Antibody Fv mutants against a Gilliamella DUF2732 family protein

The target is a DUF2732 family protein from Gilliamella: MMYLNNITQSKLQDLTEQIKQETEQRLCDRYISRLMQLGGHIVDKGLTASEVNELLYQEGQKLRNQSYETEA

The starting Fv, numbered sequentially along each chain: VH: EVQLVQSGAEVKKPGESLKISCKGSGYGFTFSAIGWVRQMPGKGLEWMGIIYLLFSYIRYSPSFQGQVTISADKSITTAYLQWSSLKASDTAMYYCARFDFGLGSIIMHWGQGTLVTVSS VL: DIVMTQTPLSSPVTLGQPASISCRSSQSLLDDFGKIQLYWLQQRPGQPPRLLIYEASNRASGVPDRFSGSGAGTDFTLKISRVEAEDVGVYYCMQILQFPFTFGGGTKVEIK

Here is the predicted structure of the unmutated complex.
């Protein structure tokens, strides 16, 4: 009885950790890809410092708006 | 024009190591990602993994995790795929694919392929 | 993982006639930036893959206008308006929305 409950709790903990790791990996994948896109755009278009500031401001606003979509 | 040139065909025996290369050209190699794709004889395409070059951020597809190593040398614009111990089931064509980034779209280019034959 | 399902597996076509290839994804391919991360590749016999269509509907550089892509959500189509002999090969859909990236099973286009 106690042994079976411990196995069930262990399986639930393993599943929870797997879901968390997958979620964190997908978020990291998204941000790495976005940083690559921003860097590529800056270099490709030869943006001025003022244009880079505006670009980063817009990106910051997107991140702020996205914060409530992510489970804590 | 963006080009990817892969190293030549390989004939190997089981247990041997191998490192194949994918040399990019052109401006902005650091702002690209290089993926590796396997095509077994007569089969479809399957992603093995990818390296995002700016950060050396590497992801492996689950079935290839621990089976190969992906790496790059940015100073010579080259990505690598490496086996420590080849198996006969590693016989396949291996392609590299370069992802070029921009805020609008992600465009890809493909290497010519490297045929790896592993037989006793 | 996102499963990509292509139909048909084989599409024998008379020269000059249209071909249509379907691809279905197990979830939406729309990313956070409003782009559909669905790509079409052509692999001619003995050749590497070649990008045909990016973001579901945009032709890559150098791709003839007889190739067109359409679709949204989870259902996508590649059409060849008039098949030519050089169009023989295997066509793959592919998603790059989330890792691992995945291919459809491929559709062989051949002249009958």
């Amino acid at each position: 009885m106690m042994y079976l409950n411990n196995i069930t709790q262990s399986k639930l903990q393993d599943l929870t950790e797997q879901i968390k790791q997958e979620t964190e990996q997908r978020l990291c994948d998204r941000y790495i890809s976005r940083l690559m896109q921003l860097g590529g755009h800056i270099v490709d278009k030869g943006l001025t410092a003022s244009e880079v500031n505006e670009l980063l401001y817009q990106e910051g606003q997107k991140l702020r708006n996205q914060s409530y979509e992510t489970e804590a | 024009e963006v080009q990817l040139v892969q190293s030549g065909a390989e004939v190997k025996k089981p247990g041997e190591s191998l490192k194949i290369s994918c040399k990019g050209s052109g401006y902005g190699f650091t702002f690209s990602a290089i993926g590796w794709v396997r095509q077994m004889p007569g089969k479809g395409l399957e992603w093995m993994g990818i390296i995002y070059l700016l950060f050396s951020y590497i992801r492996y597809s689950p079935s290839f995790q621990g089976q190969v190593t992906i790496s790059a040398d940015k100073s010579i614009t080259t990505a690598y795929l490496q086996w420590s111990s080849l198996k006969a089931s590693d016989t396949a064509m291996y392609y590299c694919a370069r992802f070029d980034f921009g805020l609008g779209s992600i465009i890809m280019h493909w290497g010519q392929g490297t045929l790896v034959t592993v037989s006793s | 993982d996102i499963v990509m399902t292509q139909t048909p597996l084989s599409s024998p076509v008379t020269l000059g006639q249209p071909a249509s290839i379907s691809c279905r994804s197990s979830q939406s391919l729309l990313d956070d930036f409003g782009k559909i991360q669905l790509y079409w590749l052509q692999q001619r016999p003995g050749q590497p893959p070649r990008l045909l269509i990016y973001e579901a509907s945009n032709r890559a550089s150098g791709v003839p206008d007889r190739f067109s892509g359409s679709g949204a959500g989870t259902d996508f189509t590649l059409k060849i308006s008039r098949v030519e002999a050089e169009d023989v090969g295997v066509y793959y859909c592919m998603q790059i929305l989330q890792f691992p990236f995945t291919f459809g099973g491929g559709t062989k286009v051949e002249i009958k």

Every structure, gain, loss and neutral result described here is computed rather than measured.

1. Problem: How do heavy-chain Arg59Ala and Leu103Met affect the starting design? Solution: They are predicted to impair binding, so the start remains the current lead. Arg59 packs against target Gln25 and forms a salt bridge with target Asp29, while Leu103 rests against target Gln37, Leu38, His41 and Leu55. The mutant cannot be placed reliably. Alanine cannot form the salt bridge, a plausible cost, though methionine may also contribute.

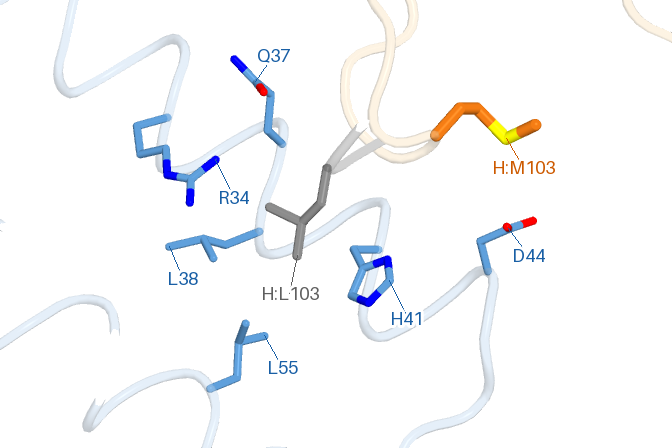
Heavy-chain Leu103Met overlaid on the earlier pose, with the old side chain gray, the new one orange and target residues, including Gln37, Leu38, His41 and Leu55, blue. Only one of the repeated predictions is pictured each time, with dashes for its possible hydrogen bonds; the description keeps to bonds found in a majority of the models.

2. Problem: What follows from heavy-chain Tyr57Arg with light-chain Asp32Lys? Solution: This pair is predicted to impair binding. Tyr57 lies against target Cys28, Asp29 and Ile32 and hydrogen bonds to that aspartate; light-chain Asp32 pairs with target Arg30. No dependable model emerges, but losing the ring and putting a positive charge near an arginine are both likely penalties.

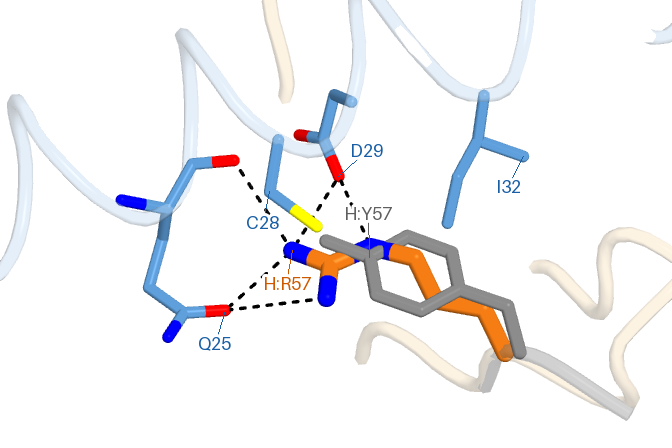
Heavy-chain Tyr57Arg beside target Gln25, Cys28, Asp29 and Ile32.

3. Problem: How does the mutant carrying heavy-chain Phe101Ile and Gly102Gln fare? Solution: Predicted binding is severely impaired. Phe101 covers target Met36 and Gln37, and Gly102 only grazes the latter. The mutant's position is uncertain. A branched isoleucine may fit poorly, or the long glutamine may crowd the loop.

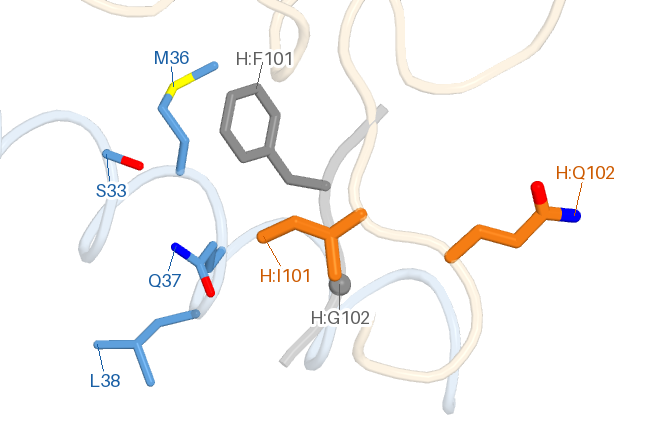
Heavy-chain Phe101Ile and Gly102Gln overlaid on the earlier pose, with target Ser33, Met36, Gln37 and Leu38.

4. Problem: What do heavy-chain Gly104Asp and light-chain Phe33Tyr do? Solution: They are predicted to improve binding, and both enter the current lead. Tyr33 keeps the ring's contact with target Arg34, reaches target Lys62 and hydrogen bonds to target Glu59. Neither residue at heavy-chain 104 makes a consistent contact, so the added hydroxyl is the likelier, though unproven, cause. Elsewhere, heavy-chain Tyr27 meets target Val43, heavy-chain Ile106 and the Gly102 backbone engage target Gln37, and heavy-chain Tyr52 leaves target Ser33.

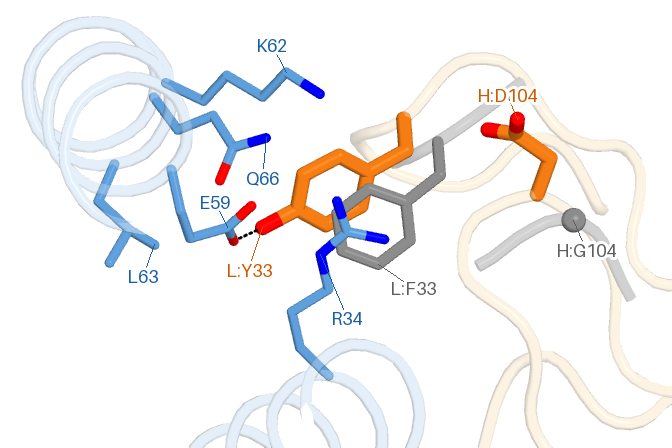
Light-chain Phe33Tyr and heavy-chain Gly104Asp with target Arg34, Glu59 and Lys62.

5. Problem: What happens with heavy-chain Tyr57Met and Arg59Asn? Solution: Together they are predicted to impair binding greatly. In the current lead, both original residues touch target Gln25 and hold target Asp29, through a hydrogen bond and a salt bridge respectively. The mutant has no trustworthy placement, plausibly because the hydroxyl and the positive charge vanish together.

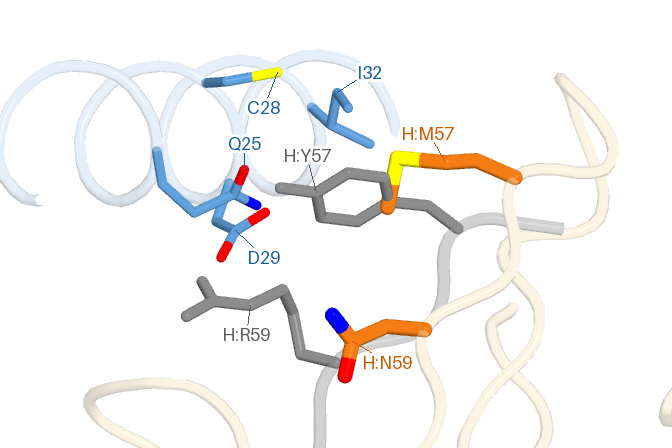
Heavy-chain Tyr57Met and Arg59Asn near target Gln25, Cys28, Asp29 and Ile32.

6. Problem: How do heavy-chain Tyr27Phe and Phe101Val compare with the current lead? Solution: Modelled binding is impaired. Phe27 lacks the tyrosine's contact with target Val43, and Val101 keeps target Met36 and Gln37 but misses Ser33. Heavy-chain Tyr52 picks up that serine, while heavy-chain Gly102 and Ile106 lose target Gln37. Valine may be too short to seat the loop, although its effect is not isolated.

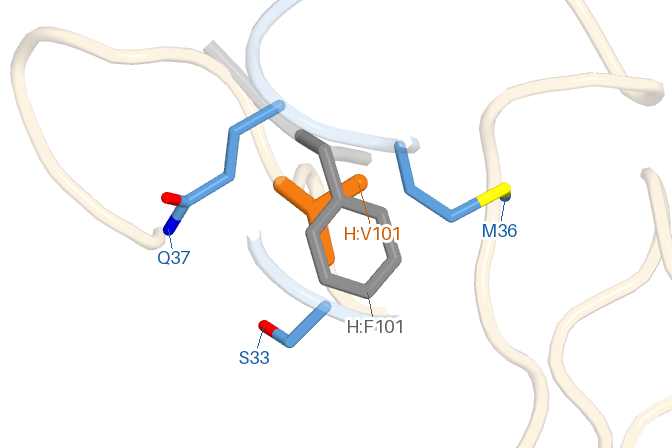
Heavy-chain Phe101Val with target Ser33, Met36 and Gln37.

7. Problem: What is the effect of light-chain Asp32Leu and Tyr33Met? Solution: These mutations are predicted to impair binding. Leu32 still touches target Arg30, and Met33 still touches target Arg34 and Lys62. However, the salt bridge to target Arg30 and the hydrogen bond to target Glu59 disappear, suggesting that this charged patch needs polar partners as well as packing.

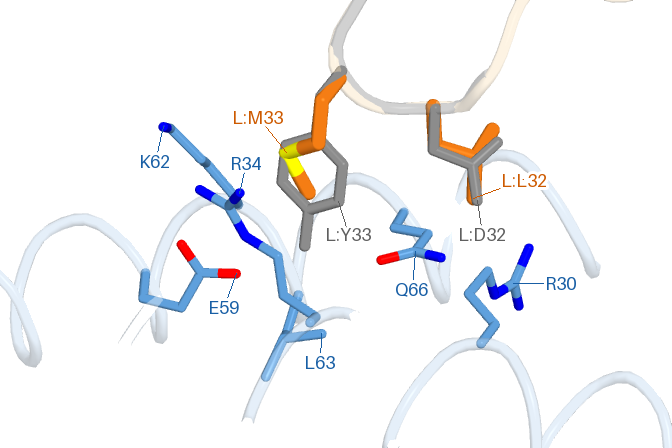
Light-chain Asp32Leu and Tyr33Met among target Arg30, Arg34, Glu59 and Lys62.

8. Problem: What results from heavy-chain Phe31Asp and Ile106Met? Solution: A large impairment of binding is predicted. Phe31 lies over target Gly39, Gly40 and Val43, and Ile106 meets target Gln37. The new contacts cannot be assigned reliably. Glycines leave a flat stretch of helix that probably suits a broad ring better than a small, charged side chain.

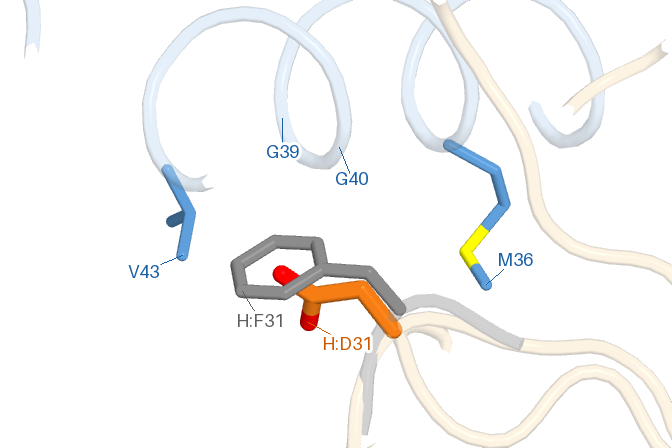
Heavy-chain Phe31Asp overlaid on the earlier pose, with target Met36, Gly39, Gly40 and Val43.

9. Problem: How does the design respond to heavy-chain Leu54Phe and Arg59Thr? Solution: The pair is predicted to impair binding sharply. Leu54 normally packs against target Met36, while Arg59 engages target Gln25 and Asp29. No convincing arrangement is found for the mutant. Threonine cannot supply the salt bridge, and the larger phenylalanine may add crowding.

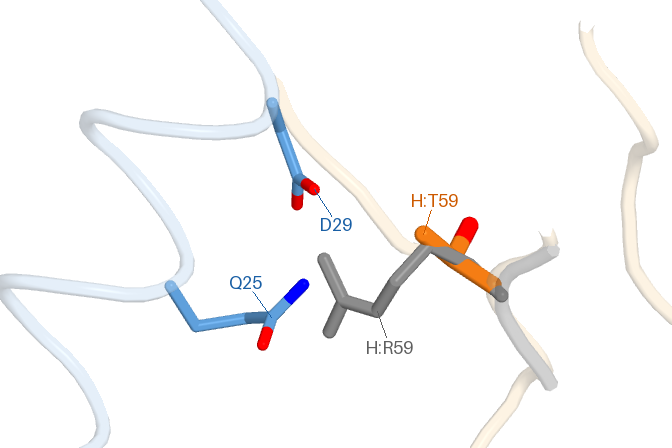
Heavy-chain Arg59Thr beside target Gln25 and Asp29.

10. Problem: What do heavy-chain Phe101Met and Gly102Ala do? Solution: Predicted binding is essentially unchanged, and neither mutation is kept. Met101 retains target Met36 and Gln37, while contact with target Ser33 passes to heavy-chain Tyr52. Ala102 preserves the backbone hydrogen bond to target Gln37. A long, flexible nonpolar side chain apparently can stand in for the ring here.

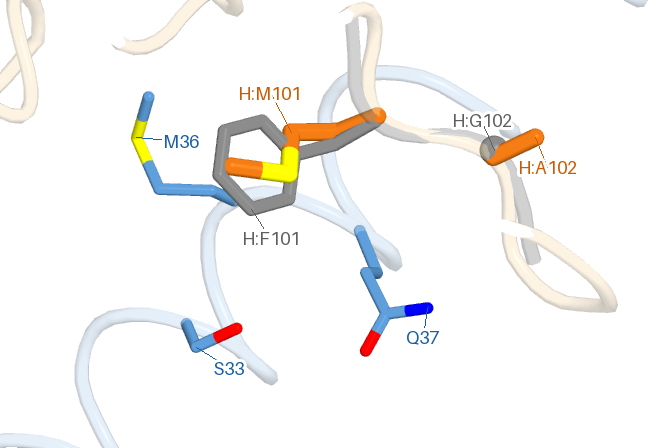
Heavy-chain Phe101Met and Gly102Ala with target Ser33, Met36 and Gln37.

11. Problem: How does the combination of heavy-chain Phe31Ser and Arg59Lys fare? Solution: It is predicted to impair binding severely. The original residues contact target Gly39, Gly40 and Val43 at one end of the site and target Gln25 and Asp29 at the other; the mutant's placement is unresolved. Serine offers little packing surface, and lysine, though positive, may not reproduce arginine's geometry.

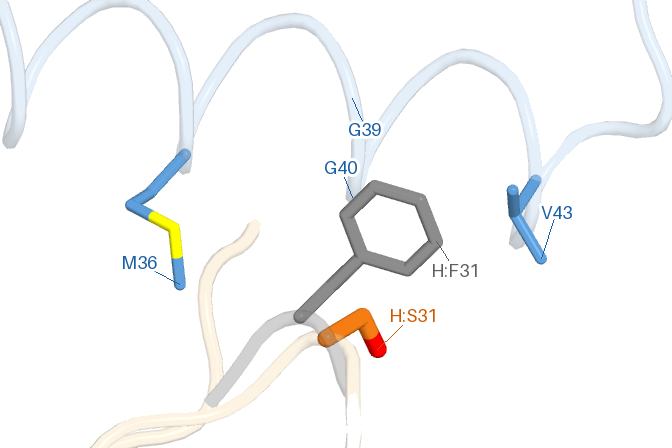
Heavy-chain Phe31Ser overlaid on the earlier pose, with target Met36, Gly39, Gly40 and Val43.

12. Problem: What follows from heavy-chain Phe31Tyr and Phe101His? Solution: They are predicted to impair binding. Tyr31 keeps target Gly39, Gly40 and Val43. His101 gains hydrogen bonds to target Gln37 but gives up target Ser33 and Met36, so lost nonpolar packing may outweigh the new bonds. Heavy-chain Tyr27 and Ile106 also lose their contacts, while heavy-chain Tyr52 reaches target Ser33 and light-chain Phe99 reaches target Asp29.

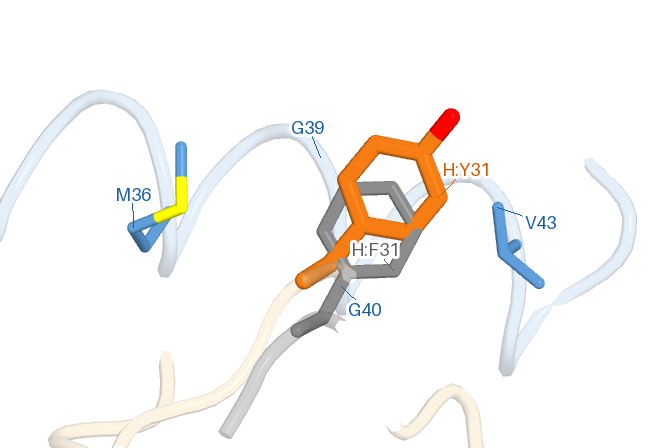
Heavy-chain Phe31Tyr against target Met36, Gly39, Gly40 and Val43.

13. Problem: What happens with heavy-chain Phe31Thr and Phe101Val? Solution: Computed binding is greatly impaired. The rings covering the target helix from Ser33 to Val43 are both removed, and no reliable complex remains. Because Phe101Val appears in mutant 6 with a milder loss, Phe31Thr probably adds substantial damage.

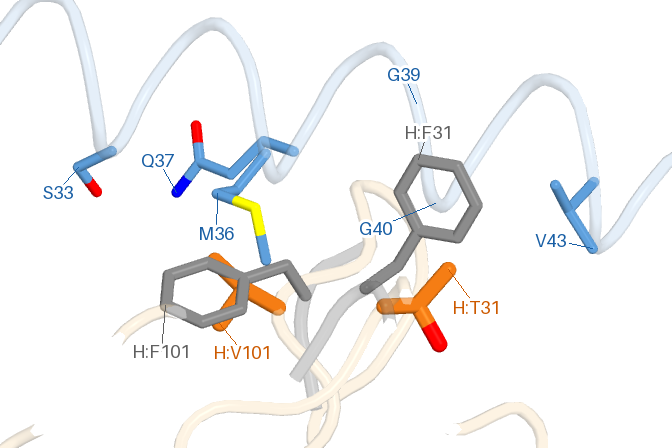
Heavy-chain Phe31Thr and Phe101Val with target Met36, Gln37, Gly39, Gly40 and Val43.

14. Problem: What is the effect of heavy-chain Ser32Thr with light-chain Phe99Leu? Solution: The pair is predicted to improve binding and joins the current lead. Leu99 packs against target Asp29, which phenylalanine only brushes, perhaps reflecting a better fit. Thr32, like serine, hardly reaches target Met36, but neighboring heavy-chain Phe31 now contacts it. Heavy-chain Tyr27 loses target Val43. Either mutation could account for the gain.

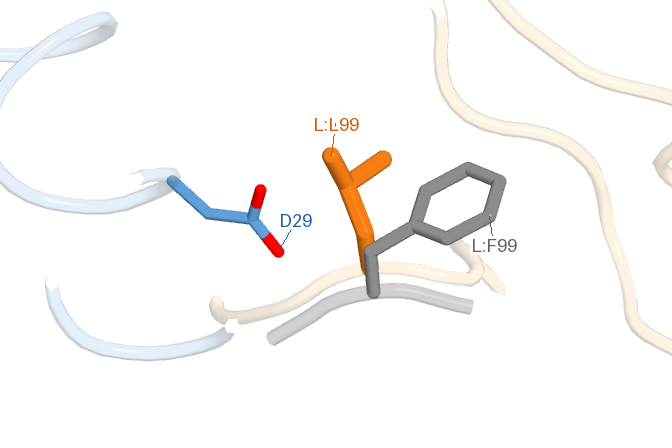
Light-chain Phe99Leu beside target Asp29.

15. Problem: How do heavy-chain Thr32Val and Gly102Asn compare with the current lead? Solution: They are predicted to improve binding, and both are kept. Asn102 trades glycine's backbone hydrogen bond to target Gln37 for packing against target His41 and a hydrogen bond to target Asp44. Light-chain Asp32 gains a backbone hydrogen bond to target Gln66. Heavy-chain Val32 still only skims target Met36, so the amide offers the clearer explanation, though it is not tested alone.

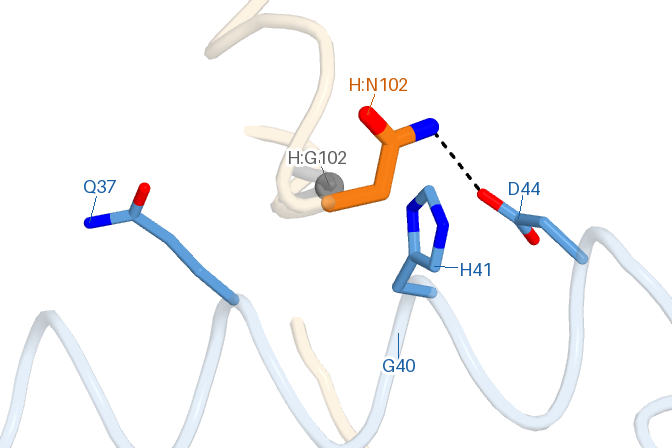
Heavy-chain Gly102Asn with target Gln37, Gly40, His41 and Asp44.

The best design overall is mutant 15: VH: EVQLVQSGAEVKKPGESLKISCKGSGYGFTFVAIGWVRQMPGKGLEWMGIIYLLFSYIRYSPSFQGQVTISADKSITTAYLQWSSLKASDTAMYYCARFDFNLDSIIMHWGQGTLVTVSS VL: DIVMTQTPLSSPVTLGQPASISCRSSQSLLDDYGKIQLYWLQQRPGQPPRLLIYEASNRASGVPDRFSGSGAGTDFTLKISRVEAEDVGVYYCMQILQLPFTFGGGTKVEIK

It carries heavy-chain Ser32Val, Gly102Asn and Gly104Asp with light-chain Phe33Tyr and Phe99Leu. Predicted binding is far better than at the start, with moderate confidence in the modelled interface. In this model, heavy-chain Asp104 forms a salt bridge with target Lys45.

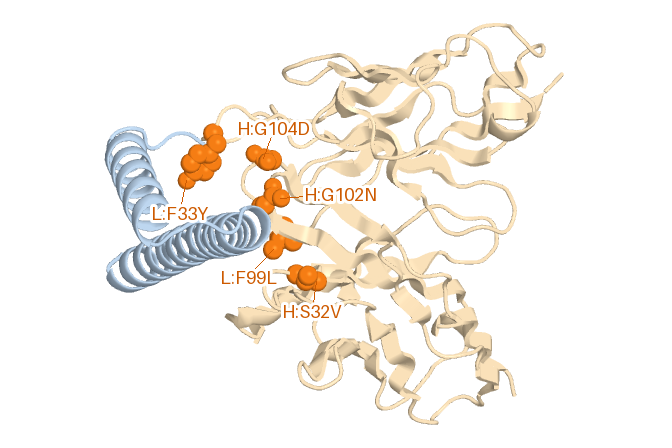
The whole final complex, with the target pale blue, the binder pale orange and side chains that differ from the start as orange spheres.

The predictions favor a binder that covers the middle of the target's helical site with nonpolar side chains. On the heavy chain, that means an aromatic ring at 31 over target Gly39, Gly40 and Val43, and phenylalanine or perhaps methionine at 101 against target Met36 and Gln37. Heavy-chain Tyr52, Leu54, Phe55 and Leu103 extend this packing.

Around that core, they favor matched polar partners: heavy-chain Tyr57 and Arg59 for target Asp29, with light-chain Leu99 packed alongside; light-chain Asp32 for target Arg30; light-chain Tyr33 for target Glu59; and heavy-chain Asn102 and Asp104 for target Asp44 and Lys45. They disfavor small or charged residues at heavy-chain 31, valine, isoleucine or histidine at heavy-chain 101, and replacement of the polar partners of target Asp29, Arg30 and Glu59. Because every mutant changes two residues, each single-position preference remains an inference.